The target is a quinol monooxygenase from Nannocystis.

Target sequence: MAIRQVITFRVQRGAAQAFIDGFGPIIDKVRGEDGCEQYELFVGHSDPDLLVMLERWRDVAAMQGALAKHYKGPDDPSVAFFRLVEGPPTRERYEV

Starting antibody Fv (chains numbered sequentially and prefixed H: and L:, with target residues unprefixed): VH: QVQLVQSGAEVKKPGASVKVSCKASGYTSTDAYNNWVRQAPGQGLEWMGDIRLNTGTTQYDKKFQGRVTMTRDTSISTAYMELSRLRSDDTAVYYCARLFYDKSKKELKIVWGQGTTVTVSS VL: DIQMTQSPSFLSASVGDRVTITCRASQGISYVLAWYQQKPEKAPKRLIYAAVFLSSGVPSRFSGSGSGTEFTLTISSLQPEDFATYYCQQSYSKTSTFGQGTKLEIK

Structure prediction before any mutation:
């Protein structure tokens, strides 16, 4: 069953491009994973400190496998850019 | 090498207004926040507000709401802060500080102006 | 409003000492905290942003830690040029606030 996931980030003032640049290497790697159909980061039109990740995956197993490979945990330098996010991100998951 | 140059010192009487300018040079970022911070003699730093340069959207500290107006003119890379109905306790050094993303260093940077002394005397 | 309380307000230490300054937020601010150094008659200089990122050009003896409500600035080996007043700043809410400052003197 195909999965769509929508993740919303609020970043600190003026940090949107810093967040995008920090996330880029992970986004590039995830896009290359088997079963990844969409993995794109968007900036809010009316609120540029609001960002949305739009994801589409062949199935849950593909999603979990790909994300587990590239997410190293909150203290790893490769994900230090997440410290620019204000509070916990929100996540919505849909079957498609 | 972004530099911020502020307008010169001002001496004002109570009840007057002051408008401080903050001009940037060497600036290449299109998305930045210009902050205004003041410091009374012998006191700590006090945030007054900021303006987002792309939109003109402002946020003011409640202490200054109704007396402060922050504006910008992007064509000349200049931000302004106007404080009205001045009192003697508005005597301070007024700093502008610009928060922006430096893509080459991948760093969220802040650059400060030299400060503008405003003296309000009866 | 989010209040920021620094401790200590005043600190005297010797060159080579490890110095710790703390900053407490009245509510959770995630990682949205910066540390500043200010010398007399000068504009502040940012040392740390997002609680932990060292600003470019800042010596590695400076480090930041903490999240939520408790934050620490550490100078691992105090140098003579570190005589200054230090401020924390939150920018988590729509408005920002500074701590009251910590004046550091070198013996």
């Amino acid at each position: 069953m195909a999965i769509r996931q929508v993740i919303t980030f609020r970043v600190q003032r003026g940090a949107a491009q810093a967040f995008i640049d920090g996330f880029g290497p992970i986004i590039d790697k995830v896009r290359g994973e088997d079963g990844c159909e969409q993995y794109e980061l968007f900036v809010g039109h009316s609120d540029p400190d609001l960002l949305v990740m739009l994801e589409r995956w062949r199935d849950v197993a593909a999603m979990q496998g790909a994300l587990a490979k590239h997410y190293k945990g909150p203290d790893d330098p490769s994900v230090a850019f997440f410290r620019l996010v204000e509070g916990p991100p929100t996540r919505e998951r849909y079957e498609v | 090498q972004v530099q911020l140059v502020q307008s010169g010192a001002e001496v004002k009487k109570p009840g007057a207004s002051v408008k401080v300018s903050c001009k940037a040079s060497g600036y290449t970022s299109t998305d930045a926040y210009n902050n205004w911070v003041r410091q009374a003699p012998g006191q700590g730093l006090e945030w007054m507000g900021d303006i987002r340069l792309n939109t003109g959207t402002t946020q003011y500290d409640k202490k200054f709401q109704g007396r402060v107006t922050m504006t910008r003119d992007t064509s000349i890379s200049t931000a302004y802060m106007e404080l009205s109905r001045l009192r003697s306790d508005d005597t301070a050094v007024y700093y502008c500080a610009r928060l922006f993303y430096d893509k080459s260093k991948k760093e969220l940077k802040i650059v400060w102006g030299q400060g503008t002394t405003v003296t309000v005397s009866s | 409003d989010i209040q920021m309380t620094q401790s200590p307000s005043f600190l005297s230490a010797s060159v080579g000492d490890r110095v710790t300054i703390t900053c407490r937020a009245s509510q959770g601010i995630s990682y949205v905290l910066a540390w500043y150094q200010q010398k007399p008659e000068k504009a502040p200089k940012r040392l740390i942003y997002a609680a932990v990122f060292l600003s470019s050009g800042v010596p590695s003896r400076f480090s930041g830690s903490g999240s939520g409500t408790e934050f620490t600035l550490t100078i691992s080996s105090l140098q003579p040029e570190d005589f200054a007043t230090y401020y924390c700043q939150q920018s988590y809410s729509k408005t920002s606030t500074f701590g009251q400052g910590t004046k550091l003197e070198i013996k």

All structures and binding changes here come from a model's predictions for each variant, not from measurement.

## Design 1: L:K94G

What happens when L:K94G removes a lysine side chain from CDR-L3?

Result: Predicted affinity is far higher, and the replacement is kept. The lysine's backbone hydrogen-bonds to R13, whereas glycine only grazes R13 and E86, and the neighboring L:S93 gains a backbone hydrogen bond to E86. Glycine's flexibility may let the loop settle more favorably.

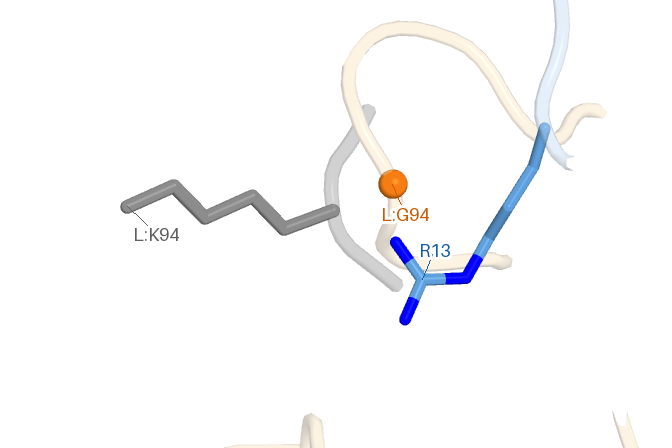
L:K94G beside R13, with the old side chain gray, the new one orange and target residues blue. Here and below, any dashes link polar atoms that lie close in one sampled model; the text follows the consensus of the predictions, so the two can differ.

## Design 2: H:Y101P

Can CDR-H3 take a proline through H:Y101P?

Result: This is a far poorer predicted binder than the best design so far. Tyrosine lies against the helix residues Q17, A18 and D21 and hydrogen-bonds to D21. Proline lacks that reach and restricts the backbone, but its complex is too uncertain to interpret.

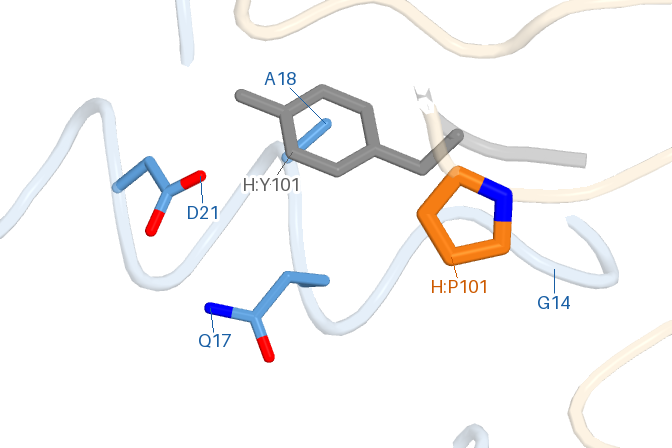
H:Y101P with target residues G14, Q17, A18 and D21.

## Design 3: L:V32L and L:S93R

What do two larger side chains, L:V32L in CDR-L1 and L:S93R in CDR-L3, do together?

Result: The prediction hardly moves, and neither is kept. Leucine adds L84 to valine's contacts with Q12 and E86, while arginine preserves serine's backbone bond to E86. L:S30 loses a hydrogen bond to the G87 backbone, perhaps offsetting the added packing.

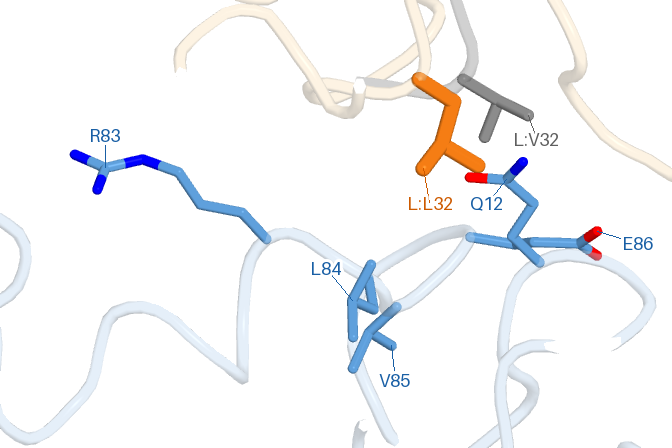
L:V32L among target residues Q12 and R83 through E86.

## Design 4: L:V32S and L:F53L

How about two smaller ones, L:V32S and, in CDR-L2, L:F53L?

Result: Predicted affinity is about unchanged, so design 1 stands. Serine stays against Q12 and hydrogen-bonds to E86. Phenylalanine rests on A80, R83 and L84, but leucine only brushes A80 and L84.

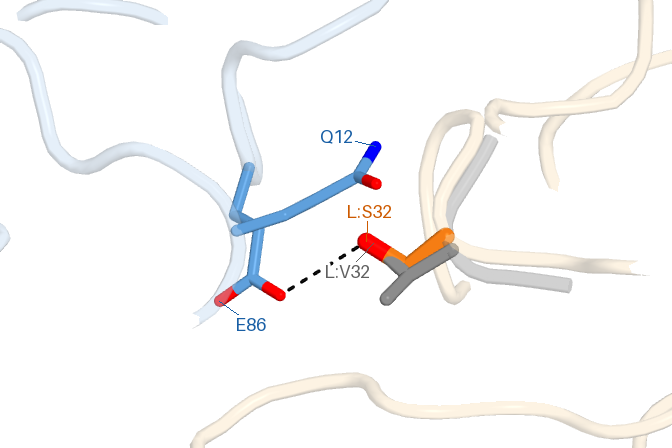
L:V32S with target residues Q12 and E86.

## Design 5: L:V32S

What does L:V32S do alone?

Result: It comes out ahead in the prediction and joins L:K94G in the best design so far. Serine keeps the Q12 contact, and its hydroxyl bonds to E86, probably suiting that carboxylate better than nonpolar valine does. The comparison with design 4 suggests that L:F53L cancels this benefit.

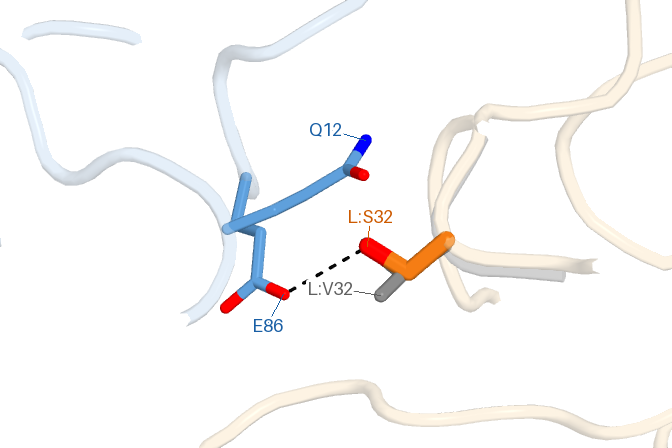
L:V32S beside target residues Q12 and E86.

## Design 6: H:Y101L

Can a nonaromatic hydrophobic side chain serve in H:Y101L?

Result: Predicted affinity is much lower. Leucine has neither tyrosine's ring nor its hydroxyl for D21, but no reliable arrangement emerges, so the new contacts are unknown.

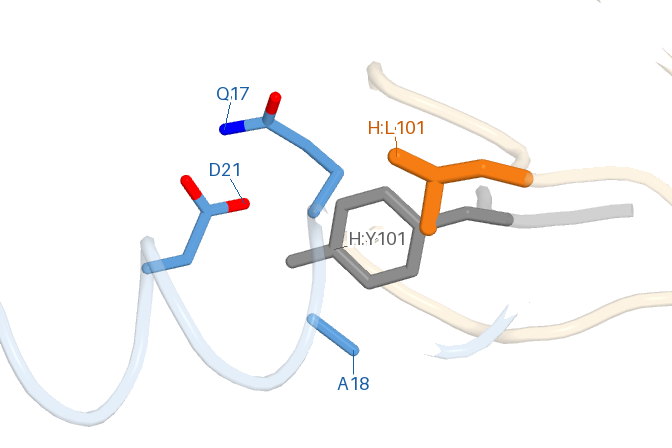
H:Y101L with target residues Q17, A18 and D21.

## Design 7: H:D50Q

What follows when H:D50Q removes a negative charge from CDR-H2?

Result: The replacement is predicted to be harmful. Aspartate's salt bridge with R13 gives way to a neutral hydrogen bond and packing. Other contacts form without making up the difference, which suggests that the charge pairing matters.

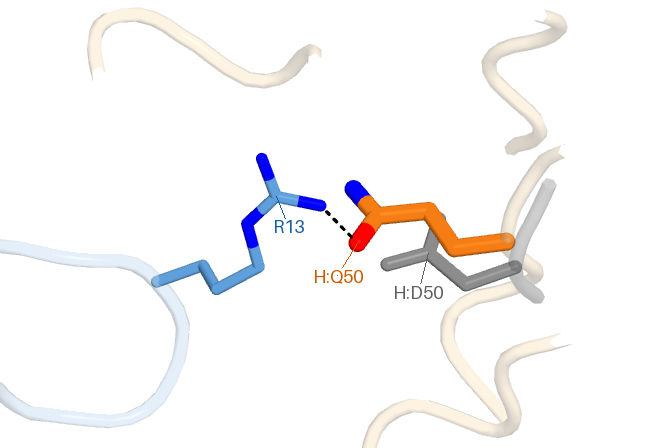
H:D50Q beside target residue R13.

## Design 8: L:G94Y

How does CDR-L3 respond to an aromatic ring, L:G94Y?

Result: The design comes out behind in the prediction. Glycine scarcely meets R13, while tyrosine hydrogen-bonds to R10 and D47. These contacts do not explain the decline, and the cost may lie in lost backbone freedom.

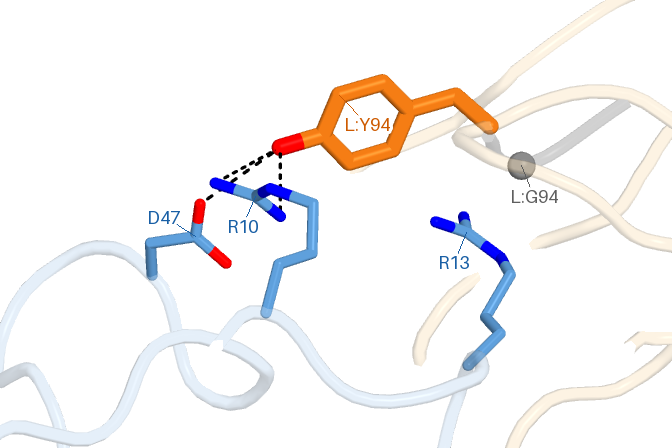
L:G94Y with target residues R10, R13 and D47.

## Design 9: H:Y101F

What if H:Y101F removes only the hydroxyl?

Result: This is a much poorer predicted binder. The ring still covers Q17, A18 and D21, but the hydrogen bond to D21 is gone. With packing preserved, that bond is the likely cause of the difference.

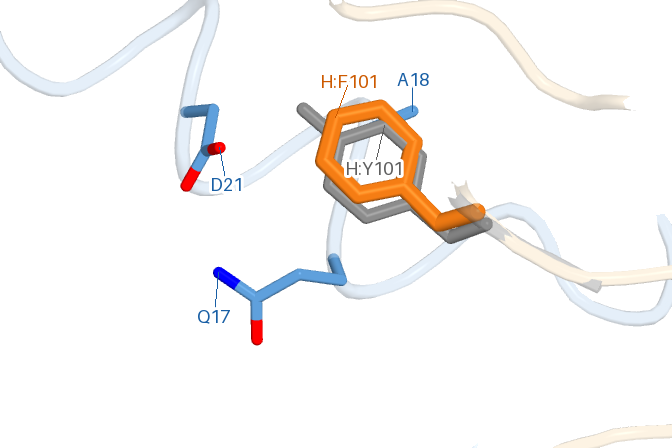
H:Y101F beside target residues Q17, A18 and D21.

## Design 10: L:A50L

What does added bulk in CDR-L2 do in L:A50L?

Result: It is predicted to be very harmful. Alanine lightly touches Q12, R83 and L84. Leucine presses against L84, but L:F53 loses its packing there and L:S32 its packing against Q12, so the larger residue may displace its neighbors.

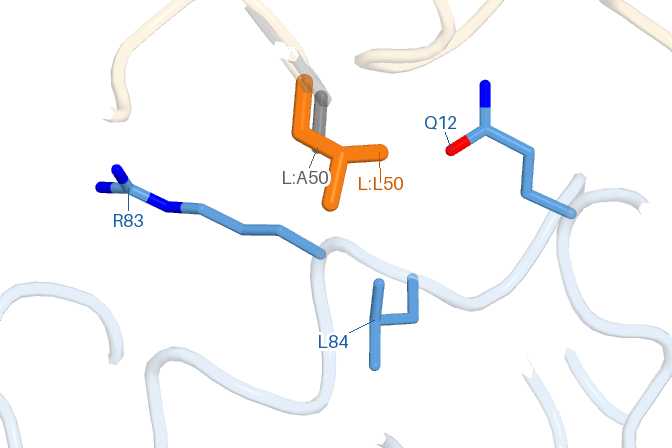
L:A50L among target residues Q12, R83 and L84.

## Design 11: L:S32R

How does a positive charge opposite E86 fare in L:S32R?

Result: It falls far behind in the prediction. Arginine trades serine's hydrogen bond for a salt bridge with E86 and still meets Q12. However, L:S30 loses its bond to G87 and L:F53 its packing against L84, suggesting that arginine is awkward to accommodate.

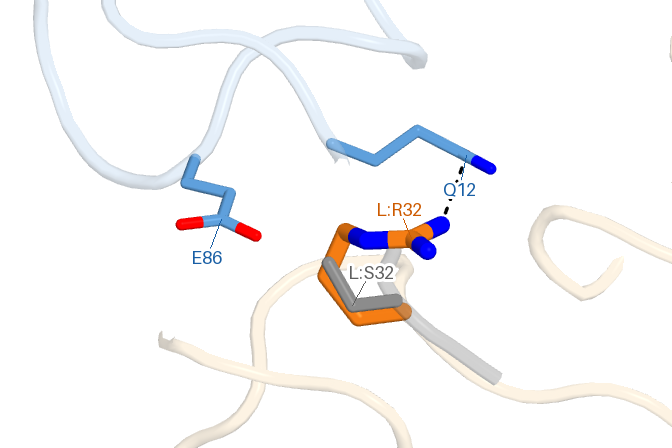
L:S32R with target residues Q12 and E86.

## Design 12: L:S32G and L:Y92F

What happens when L:S32G and L:Y92F each remove a hydroxyl?

Result: Predicted affinity is lower. Glycine gives up serine's bond to E86 and most contact with Q12, while phenylalanine lies against E86 as tyrosine does. That points toward L:S32G, though neither replacement is tested alone.

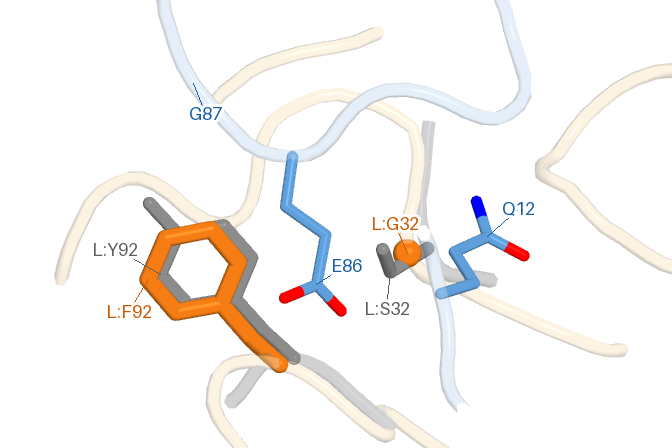
L:Y92F and L:S32G with target residues Q12, E86 and G87.

## Design 13: H:Y101M

Can a flexible side chain take the ring's place in H:Y101M?

Result: The design is a far poorer predicted binder. Methionine reaches Q17 and A18 but loses tyrosine's contacts with D21, and the salt bridge from H:K103 to D21 also disappears. Leaving D21 without these partners probably accounts for the drop.

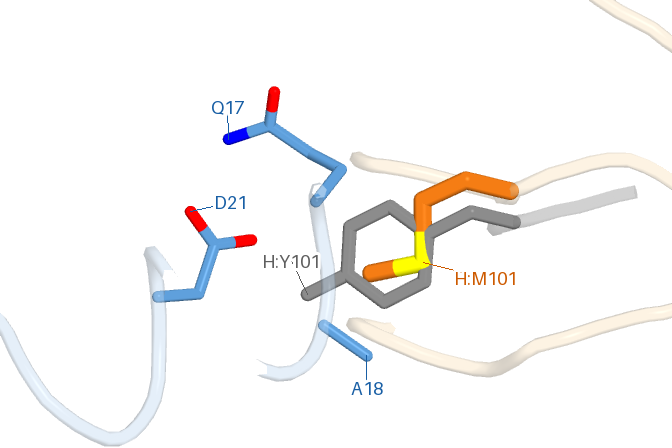
H:Y101M with target residues Q17, A18 and D21.

## Design 14: H:Y33Q and L:G94Q

What do two glutamines, H:Y33Q in CDR-H1 and L:G94Q, do around R13?

Result: Together they are predicted to be very harmful. H:Q33 keeps tyrosine's contact with R13 but not G14, and L:Q94, like glycine, only skims R13. H:R52 gains a salt bridge with D49 but approaches the like-charged R13. Repulsion or a stiffer CDR-L3 could contribute, and the two replacements cannot be separated.

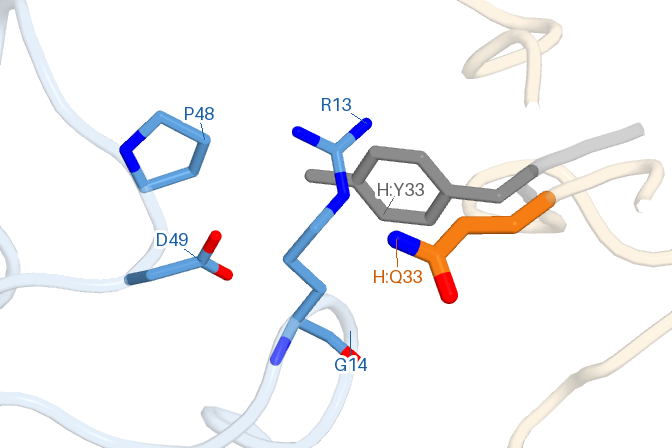
H:Y33Q with target residues R13, G14, P48 and D49.

## Design 15: H:Y33S and L:S93K

How does H:Y33S fare when paired with L:S93K?

Result: The pair is predicted to be harmless, with no clear gain, and is not kept. H:S33 gives up most of tyrosine's contact with R13 and G14. L:K93 retains the backbone bond to E86 and reaches R10, while H:R52 forms a salt bridge with D49. Losses and gains may balance.

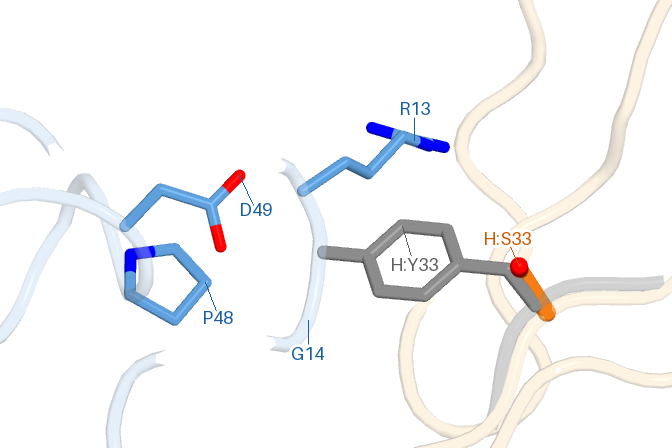
H:Y33S among target residues R13, G14, P48 and D49.

## Design 16: H:R52V

What if H:R52V puts a short, nonpolar side chain in CDR-H2?

Result: Predicted affinity is far lower. Arginine lies against P48, whereas valine loses that contact and only grazes R13. Reach seems important here, although charge may also play a part.

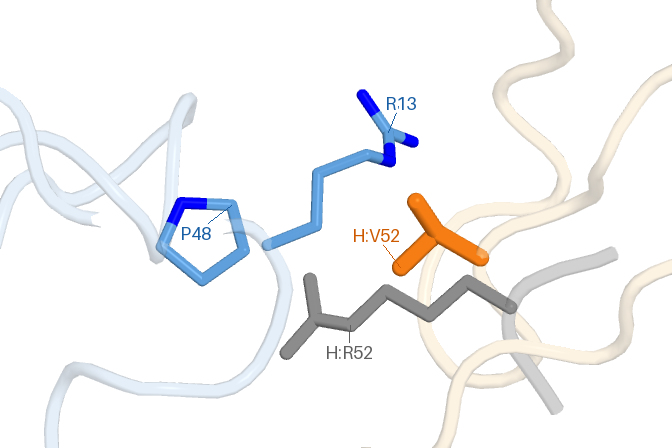
H:R52V with target residues R13 and P48.

## Design 17: H:Y101H

Can a smaller, polar ring stand in for tyrosine in H:Y101H?

Result: It comes out behind in the prediction. Histidine keeps the Q17 and A18 contacts and a hydrogen bond to D21, but packing against D21 and the H:K103 salt bridge are lost. The decline is milder than for the other replacements here, plausibly because the hydrogen bond survives.

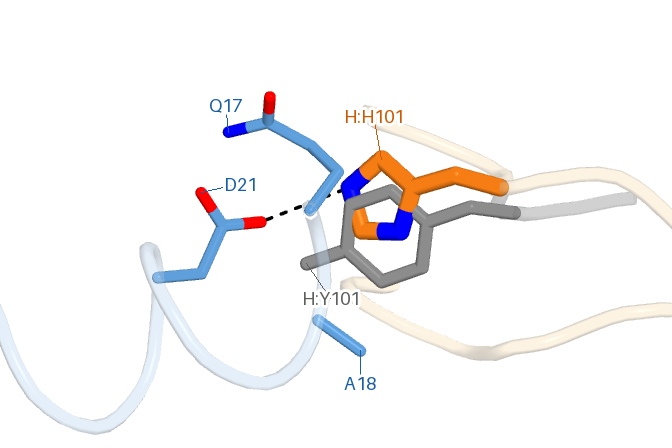
H:Y101H beside target residues Q17, A18 and D21.

## Design 18: L:V52A and L:S93R

What comes of combining L:V52A in CDR-L2 with L:S93R?

Result: This is a better predicted binder, and both replacements are kept. Alanine, like valine, hardly meets R83, but L:F53 now rests against it. Arginine retains serine's backbone bond to E86, adds a hydrogen bond to that residue's backbone, and lies against R10 despite their like charges. These gains may outweigh the repulsion, but neither replacement can be credited alone.

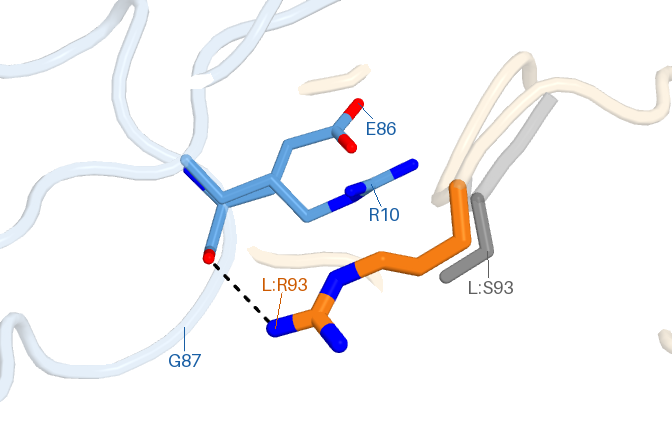
L:S93R with target residues R10, E86 and G87.

## What the predictions favor

Design 18 is the best overall. It carries L:V32S, L:V52A, L:S93R and L:K94G, and has a confidently modelled interface and far higher predicted affinity than the start.

Final sequence: VH: QVQLVQSGAEVKKPGASVKVSCKASGYTSTDAYNNWVRQAPGQGLEWMGDIRLNTGTTQYDKKFQGRVTMTRDTSISTAYMELSRLRSDDTAVYYCARLFYDKSKKELKIVWGQGTTVTVSS VL: DIQMTQSPSFLSASVGDRVTITCRASQGISYSLAWYQQKPEKAPKRLIYAAAFLSSGVPSRFSGSGSGTEFTLTISSLQPEDFATYYCQQSYRGTSTFGQGTKLEIK

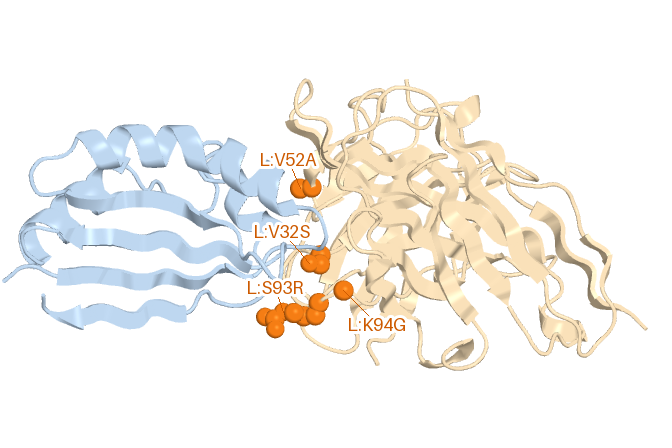
The final complex, with the target pale blue, the binder pale orange and side chains that differ from the start as orange spheres.

On the heavy chain, the predictions favor tyrosine at H:101, whose ring covers Q17 and A18 while it hydrogen-bonds to D21, with H:K103 alongside. They also favor a negative charge at H:50 for R13 and a long side chain such as arginine at H:52 for P48. H:33 can shrink to serine, at least together with L:S93K.

On the light chain, they favor a small hydrogen-bond donor at L:32 for E86, a small residue at L:50, phenylalanine at L:53 against A80, R83 and L84, and glycine at L:94. Alanine at L:52 and arginine at L:93 are favored as a pair.

The predictions argue against removing the polar partners of D21 and R13, and against arginine at L:32 or bulk at L:50 and L:94, even when the larger side chain makes an attractive contact of its own.